# Mutating a nanobody against an RloB family protein

The starting design is a nanobody that rests against a largely helical patch of its target, an RloB family protein from Bacilli. All structures and binding effects here are computed, and none has been tested experimentally.

Target: MGRKPKNKSLKKEIKIYCEGKTEKIYFDLLKQKYRLPHVNVRIKGEKGQSIALVQYVLRSLDKMRLTERNKIDKILVVFDKDDDSWEAIEKAFKLAKANNIGVCFSNECFELWLLGHFEKIQNKKKWSRKLLYAKLTQILKIKSYEDEKANKIIIQRIFTKIDATESNCDNFSDDFKKMNYCDMKNTIKEIFESNVK

Starting binder: QVQLQESGGGLVQAGGSLRLSCVASGRSVSDDIAVWFRQAPGKERKFVAAIFNGDTSYAESVKGRFTISRDNAKNTVHLQMNSLKPEDTAVYYCHSEDLGTGGGYWGKGTQVTVSS

Predicted starting complex, target first:
């Protein structure tokens, strides 16, 4: 009777909750790049409602059977400063931390990370949403980034340059209240790179 | 190394049609994002259309008139241009974007001239 290798254990699910289509498309591309089928990305919540997004996740967990909850490894919520108050943001961070929910935060918005696919981000220049949208419009050679930010092919064109972020995104602010701040580099290391193995 | 060769440009009257082709050599580009750009005289190069895995995207100014397609067996991307207008006059460039490495490759361009 021959011996066979043991079956691999099933990997526990990683749940990612985003506020917008741009982030969902981008995280789905990361999932594909790193071959992580157990990463599930969902759009939930609305801009300017970071605390409500965290509260939704907690209510969702409270409704789960223990067997379902035990299949979850990590939960990540993704939101921006953009249109939210600092009071709401700080409460969202505190609530997430108290419940072992990871946060991927961008100040002012996610497009700071996207710009890092094309050029080095210098901390002395503060990249507002308006400036980021204008710059991406120019780089991508399109009419308006704002009109195309949910277009999958446009986001894929940005994603082809992801290797440039290694050097382009190594000088963000250490203070989430000061532009330019973005958790994406750490998020990729912790969620995607560390789970390939 | 990828080399791209465009063909099919020329002079055409308004309302007419042209079909551009972009043949790749050096490797298969079937997994690349294929993009057509154009550059009108005195203007910057601008996005026209893209195709990746059967999904397509078009600049608003060409929607409904231009169709991008791909023949992976021939390592070729096409741009069917119908209902041509003088405003479509430009050098048309093929571009192939490698998803894995981020490398991008440009063709030399083909002139399209639409007369009134």
């Amino acid at each position: 009777m021959g011996r066979k290798p043991k079956n691999k254990s099933l990997k526990k699910e990683i749940k990612i909750y985003c506020e917008g289509k741009t982030e969902k498309i981008y995280f789905d591309l990361l999932k594909q790049k790193y071959r992580l089928p157990h990463v599930n990305v969902r759009i939930k919540g609305e801009k300017g409602q970071s605390i409500a997004l965290v509260q939704y996740v907690l209510r969702s967990l409270d409704k789960m059977r223990l067997t379902e909850r035990n299949k979850i490894d990590k939960i990540l919520v993704v939101f921006d400063k953009d249109d939210d108050s600092w009071e709401a943001i700080e409460k969202a961070f505190k609530l997430a931390k108290a419940n072992n929910i990871g946060v991927c935060f961008s100040n002012e918005c996610f497009e700071l990370w996207l710009l890092g696919h094309f050029e080095k981000i210098q901390n002395k220049k503060k990249w507002s949403r308006k400036l980021l949208y204008a710059k991406l419009t120019q780089i991508l050679k399109i009419k308006s980034y704002e009109d195309e930010k949910a277009n999958k092919i446009i986001i894929q064109r940005i994603f082809t340059k992801i290797d440039a972020t290694e050097s382009n995104c190594d000088n963000f602010s250490d203070d989430f209240k000061k532009m330019n701040y973005c958790d994406m580099k750490n998020t990729i290391k912790e969620i995607f790179e560390s789970n390939v193995k | 190394q990828v080399q791209l060769q465009e063909s099919g440009g020329g002079l055409v009257q308004a309302g007419g049609s042209l079909r551009l082709s972009c043949v790749a050599s050096g490797r298969s580009v079937s997994d690349d994002i294929a993009v057509w750009f154009r550059q009108a005289p005195g203007k910057e190069r601008k996005f026209v259309a893209a195709i990746f895995n059967g999904d397509t995207s078009y600049a608003e100014s060409v929607k409904g008139r231009f169709t991008i397609s791909r023949d992976n067996a021939k390592n070729t991307v096409h741009l069917q241009m119908n209902s041509l207008k003088p405003e479509d006059t430009a050098v048309y460039y093929c571009h192939s974007e490698d998803l894995g490495t981020g490398g991008g490759y440009w063709g030399k361009g083909t002139q399209v001239t639409v007369s009134s």

Numbering is sequential along each chain rather than by an antibody scheme. The binder's framework residues Phe37 and Phe47 meet the target loop at Lys141 and Ile142. Its CDR1 and CDR2 loops cover target Asn151, Ile153, Gln156 and Arg157, while CDR3 reaches Arg157, Thr160 and Lys161. Each trial mutates the parent sequence, meaning the best binder so far, and only predicted improvements are carried forward.

Trial 1. Glutamate 97 to asparagine and leucine 99 to aspartate replace a salt-bridge partner of target Arg157 and a side chain resting on target Thr160. The predicted verdict is much weaker binding. No reliable pose emerges, plausibly because a charge pair and a nonpolar contact disappear together.

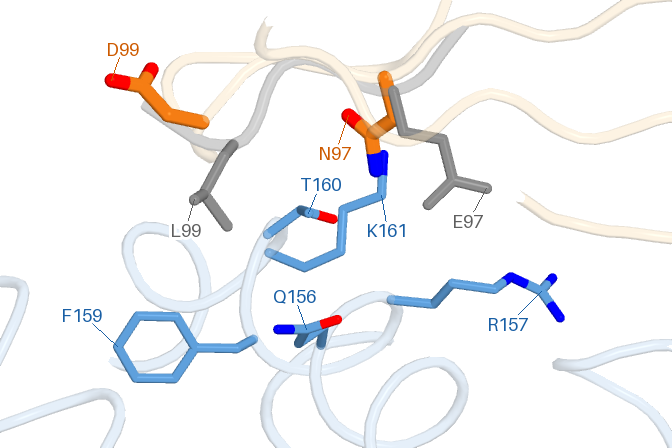
Glutamate 97 to asparagine and leucine 99 to aspartate are overlaid on the parent pose near target Arg157 and Thr160, with old side chains gray, new ones orange and target residues blue. Each close-up shows one of several predicted models, with close polar atoms joined by dashes; the description keeps to bonds found in a majority of the models.

Trial 2. Isoleucine 33 to arginine alters a contact with target Gln156 and Arg157, and aspartate 55 to alanine alters one with Ile153. Binding is expected to fall far below that of the parent sequence. The binder's placement becomes uncertain, and repulsion between the new arginine and target Arg157 may contribute.

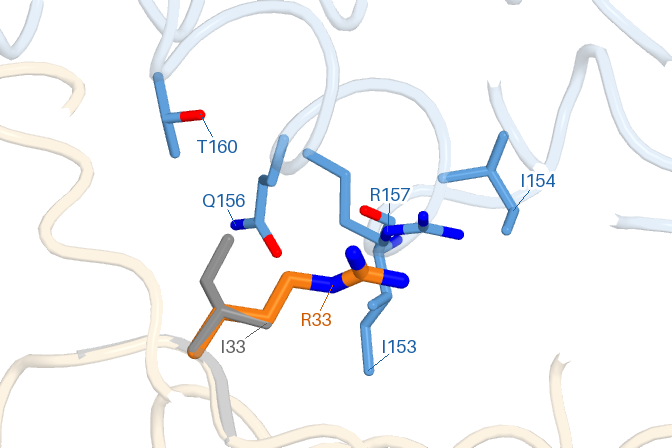
Isoleucine 33 to arginine is overlaid on the parent pose near target Gln156 and Arg157.

Trial 3. Serine 57 to isoleucine accompanies glycine 103 to tyrosine. The serine hydrogen-bonds to target Asn151 and touches Ile153, while the glycine grazes Lys161. The pair seems to hurt predicted binding. Ile57 contacts target Glu148, Asn151, Ile153 and Ile154, and Tyr103 finds no lasting partner. Broader packing may not repay the lost hydrogen bond.

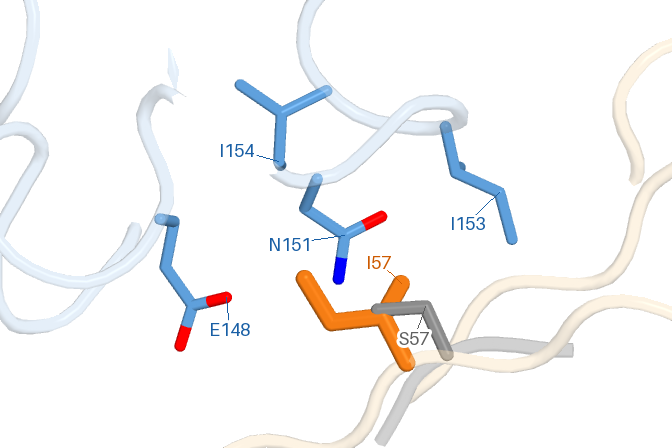
Serine 57 to isoleucine is shown with target Glu148, Asn151, Ile153 and Ile154.

Trial 4. Aspartate 55 to isoleucine and leucine 99 to phenylalanine change residues lying against target Ile153 and Thr160, respectively. Modeled binding worsens sharply. There is no dependable pose to explain why, although either new shape might fit poorly.

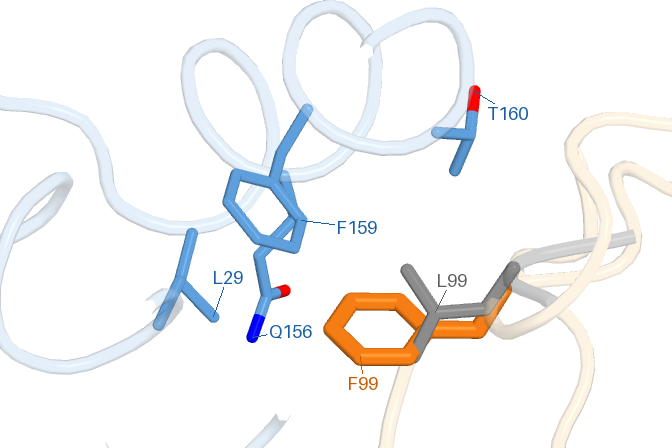
Leucine 99 to phenylalanine is shown with target Leu29, Gln156, Phe159 and Thr160.

Trial 5. Glycine 104 to glutamate adds a charge where CDR3 only brushes target Lys161. Binding is expected to stay about level, so the parent sequence stands. Glu104 forms a salt bridge with that lysine, but the cost of shedding water may cancel the attraction.

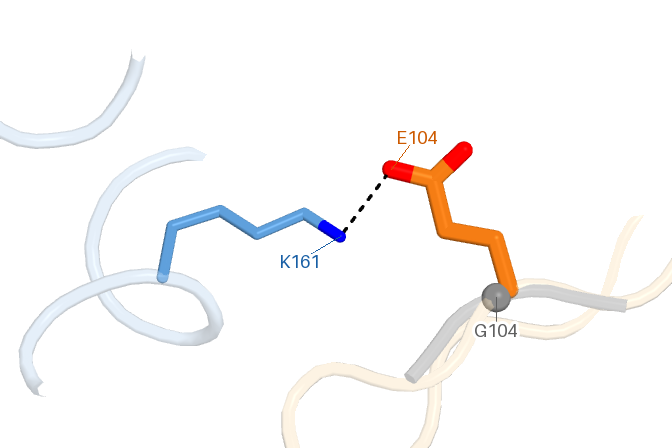
Glycine 104 to glutamate is shown with target Lys161.

Trial 6. Phenylalanine 52 to leucine replaces a ring lying on target Gln156, and glycine 103 to alanine adds a methyl near target Lys161. Together they seem to matter little for predicted binding. Leu52 keeps the contact, suggesting that the ring is dispensable. Ala103 has no stable partner, and binder Leu99 leaves target Thr160.

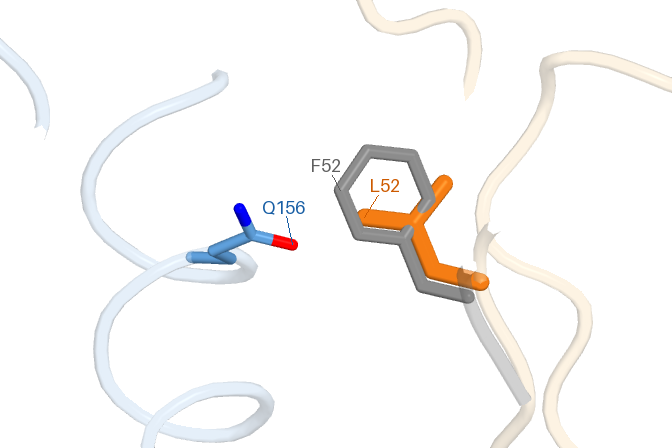
Phenylalanine 52 to leucine is shown with target Gln156.

Trial 7. Alanine 50 to valine enlarges a CDR2 residue that scarcely reaches target Ile153. The computed verdict is far poorer binding. The binder cannot be placed reliably, perhaps because this position lacks room for a branched side chain.

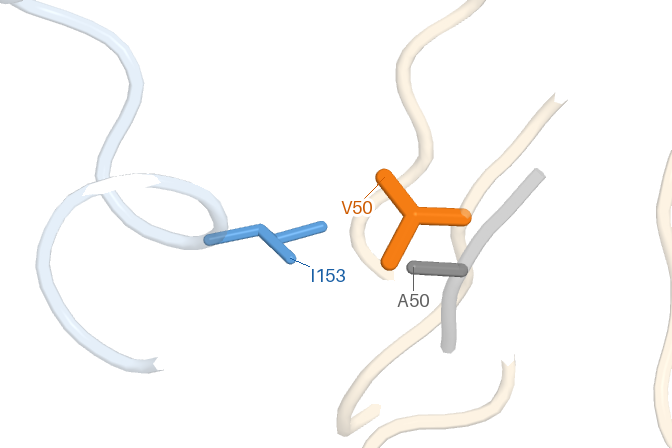
Alanine 50 to valine is shown with target Ile153.

Trial 8. Glycine 102 to histidine changes a CDR3 residue whose backbone hydrogen-bonds to target Lys161. Binding is expected to decrease. His102 touches target Ala164 instead, and binder Ile33 gains contact with target Thr160, apparently too little to offset the lost bond.

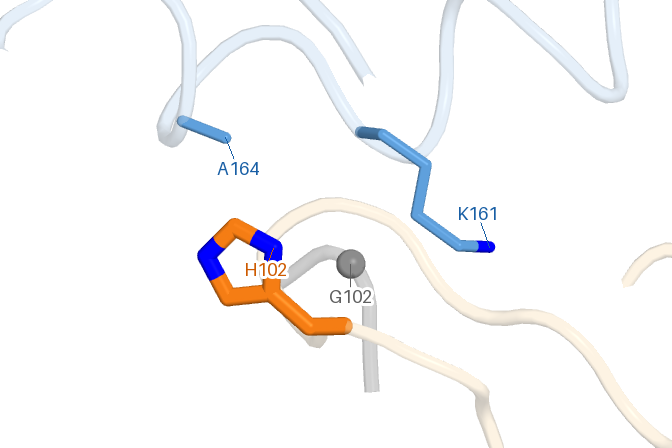
Glycine 102 to histidine is shown near target Lys161 and Ala164, with the parent overlaid on the new pose.

Trial 9. Aspartate 98 to glutamine and leucine 99 to methionine alter CDR3 beside target Thr160, which the aspartate grazes and the leucine leans on. The pair seems to help predicted binding greatly and enters the parent sequence. Gln98 remains peripheral, Met99 contacts target Phe159 and Thr160, and binder Ile33 also reaches Thr160. Flexible methionine may settle well against the aromatic ring, although neither mutation is tested alone.

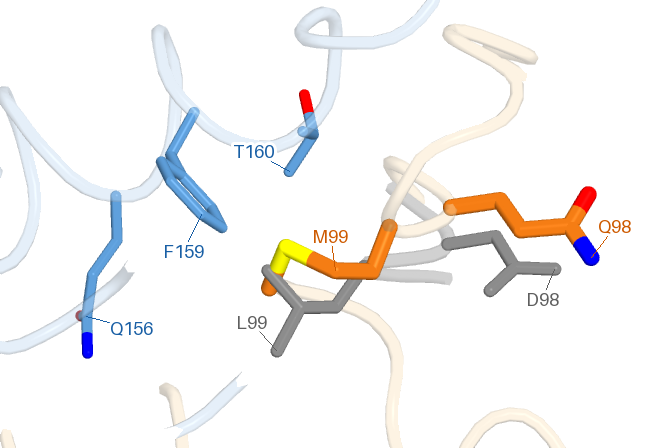
Aspartate 98 to glutamine and leucine 99 to methionine are shown with target Gln156, Phe159 and Thr160.

Trial 10. Isoleucine 33 to arginine comes with isoleucine 51 to arginine. The first isoleucine spans target Gln156, Arg157 and Thr160, while the second skims Ile153. Predicted binding worsens greatly, leaving no trustworthy pose. Two long, positive side chains may be hard to accommodate near a patch that already carries Arg157.

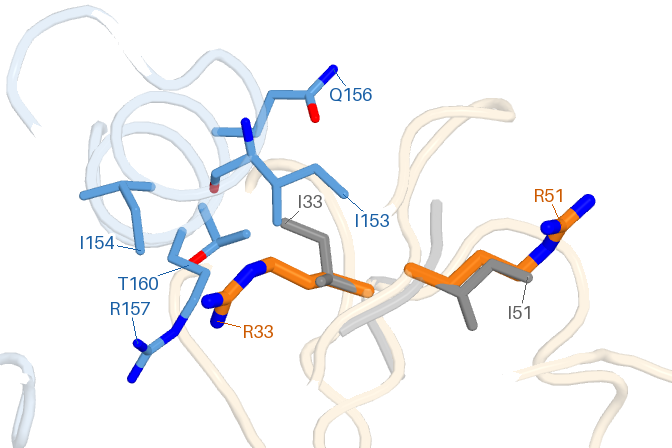
Isoleucines 33 and 51 to arginine are overlaid on the parent pose near target Ile153, Gln156 and Arg157.

Trial 11. Serine 57 to threonine adds a methyl to the residue that hydrogen-bonds to target Asn151 and touches Ile153. Binding is expected to drop far below that of the parent sequence. The pose is uncertain despite the retained hydroxyl, so contacts offer no explanation.

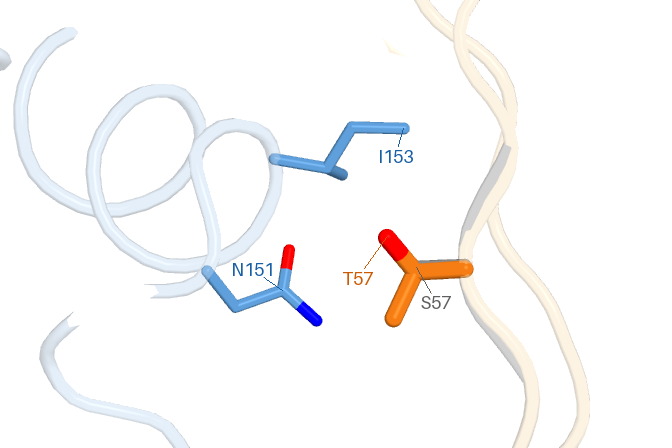
Serine 57 to threonine is overlaid on the parent pose near target Asn151 and Ile153.

Trial 12. Alanine 50 to leucine and threonine 56 to histidine enlarge two CDR2 residues at the fringe of target Ile153. They seem to hurt modeled binding badly, and no convincing pose results. Crowding at position 50 would fit both this and the valine result, though the histidine may contribute.

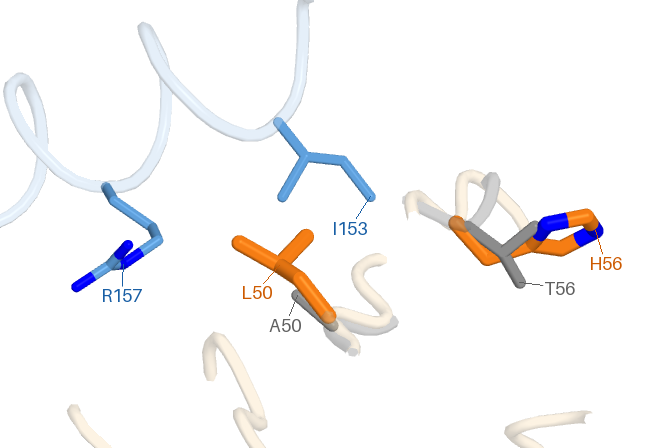
Alanine 50 to leucine and threonine 56 to histidine are overlaid on the parent pose near target Ile153 and Arg157.

Trial 13. Serine 57 to threonine now accompanies glycine 103 to alanine. The serine engages target Asn151 and Ile153, while the glycine has no consistent contact. Predicted binding improves, and both mutations join the parent sequence. Thr57 preserves the serine's interactions and adds packing against Asn151, while Ala103 still lacks a steady partner. Alanine might stiffen CDR3, but the contacts do not explain the reversal from threonine alone.

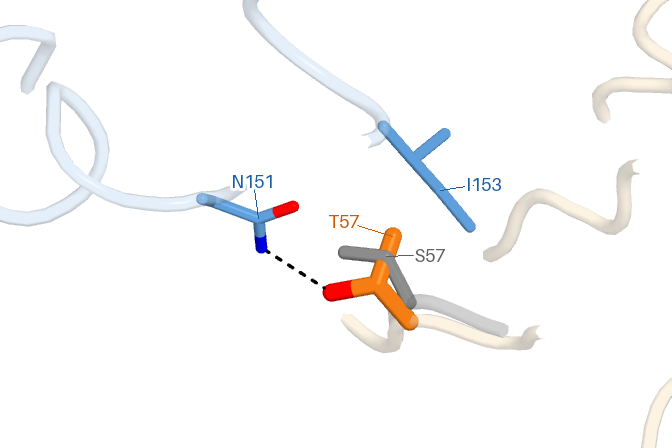
Serine 57 to threonine is shown with target Asn151 and Ile153.

Trial 14. Valine 35 to isoleucine enlarges a CDR1 residue just reaching target Arg157, and aspartate 55 to glycine removes a side chain resting on target Ile153. Binding is expected to decrease steeply. Ile35 presses against Arg157, and Gly55 nearly loses Ile153. Binder Glu97 trades its Arg157 salt bridge for a hydrogen bond to target Thr160, and binder Thr57 loses packing against target Asn151. The added bulk may disturb the charge pair while the glycine loosens CDR2.

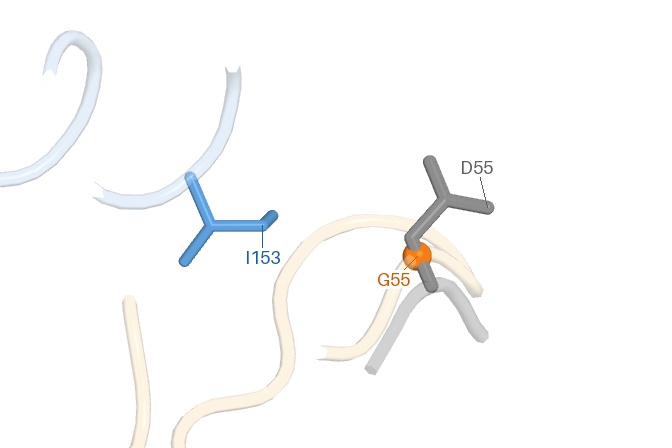
Aspartate 55 to glycine is shown with target Ile153.

Trial 15. Glycine 102 to alanine changes a residue whose backbone now hydrogen-bonds to target Thr160 and Lys161. This seems to hurt predicted binding. The Lys161 bond survives, but the Thr160 bond passes to binder Thr101. Binder Ile33 and Thr57 lose packing against target Thr160 and Asn151, respectively. As with histidine, a side chain may disfavor the loop shape that glycine allows.

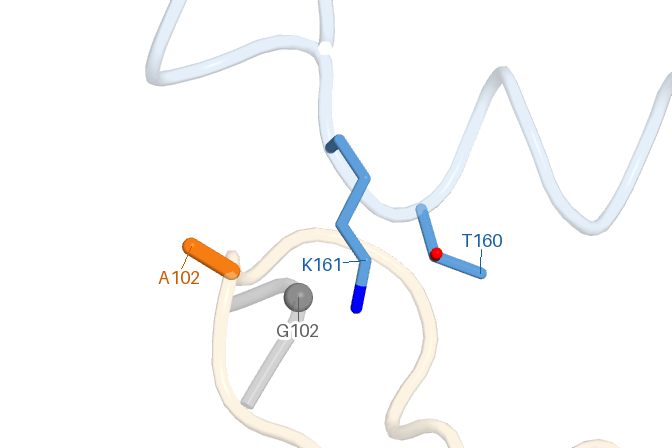
Glycine 102 to alanine is shown with target Thr160 and Lys161.

Trial 16. Phenylalanine 52 to asparagine puts a small amide where the ring meets target Gln156. The computed verdict is improved binding, and the mutation is kept. Asn52 hydrogen-bonds to Gln156, which probably suits that polar side chain better than nonpolar packing does.

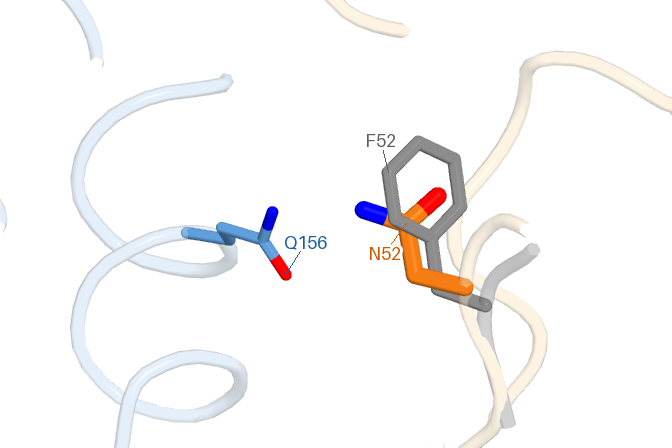
Phenylalanine 52 to asparagine is shown with target Gln156.

The best design carries Asn52, Thr57, Gln98, Met99 and Ala103. It is predicted to bind far better than the starting design, with a confidently modeled interface.

Final binder: QVQLQESGGGLVQAGGSLRLSCVASGRSVSDDIAVWFRQAPGKERKFVAAINNGDTTYAESVKGRFTISRDNAKNTVHLQMNSLKPEDTAVYYCHSEQMGTGAGYWGKGTQVTVSS

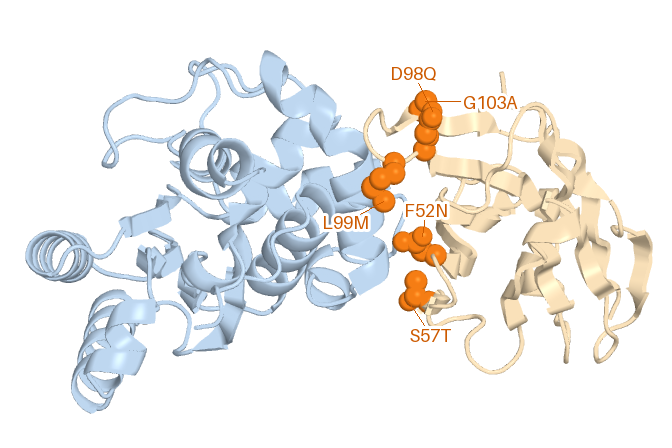
The final complex shows the target in pale blue and the binder in pale orange, with mutated side chains as orange spheres.

Against this target, the predictions favor a binder with small hydrogen-bonding side chains at 52 and 57, facing target Gln156 and Asn151. They favor nonpolar packing from Ile33 and Met99 around target Thr160, and an acidic Glu97 opposite target Arg157. Met99 is supported only together with Gln98, and Thr57 only with Ala103. The preferred model also keeps binder Asp55 against target Ile153 and uses the backbones of Gly100 and Gly102 to bond with target Thr160, Lys161 and Asp163. Framework Phe37, Arg45 and Phe47 contact target Lys141, though no trial probes them.

The predictions disfavor enlarging binder Ala50 or Gly102 and, on the evidence of paired mutations, placing arginine at 33 or replacing Asp55 or Glu97. They generally favor new contacts that leave the existing hydrogen bonds and salt bridge intact.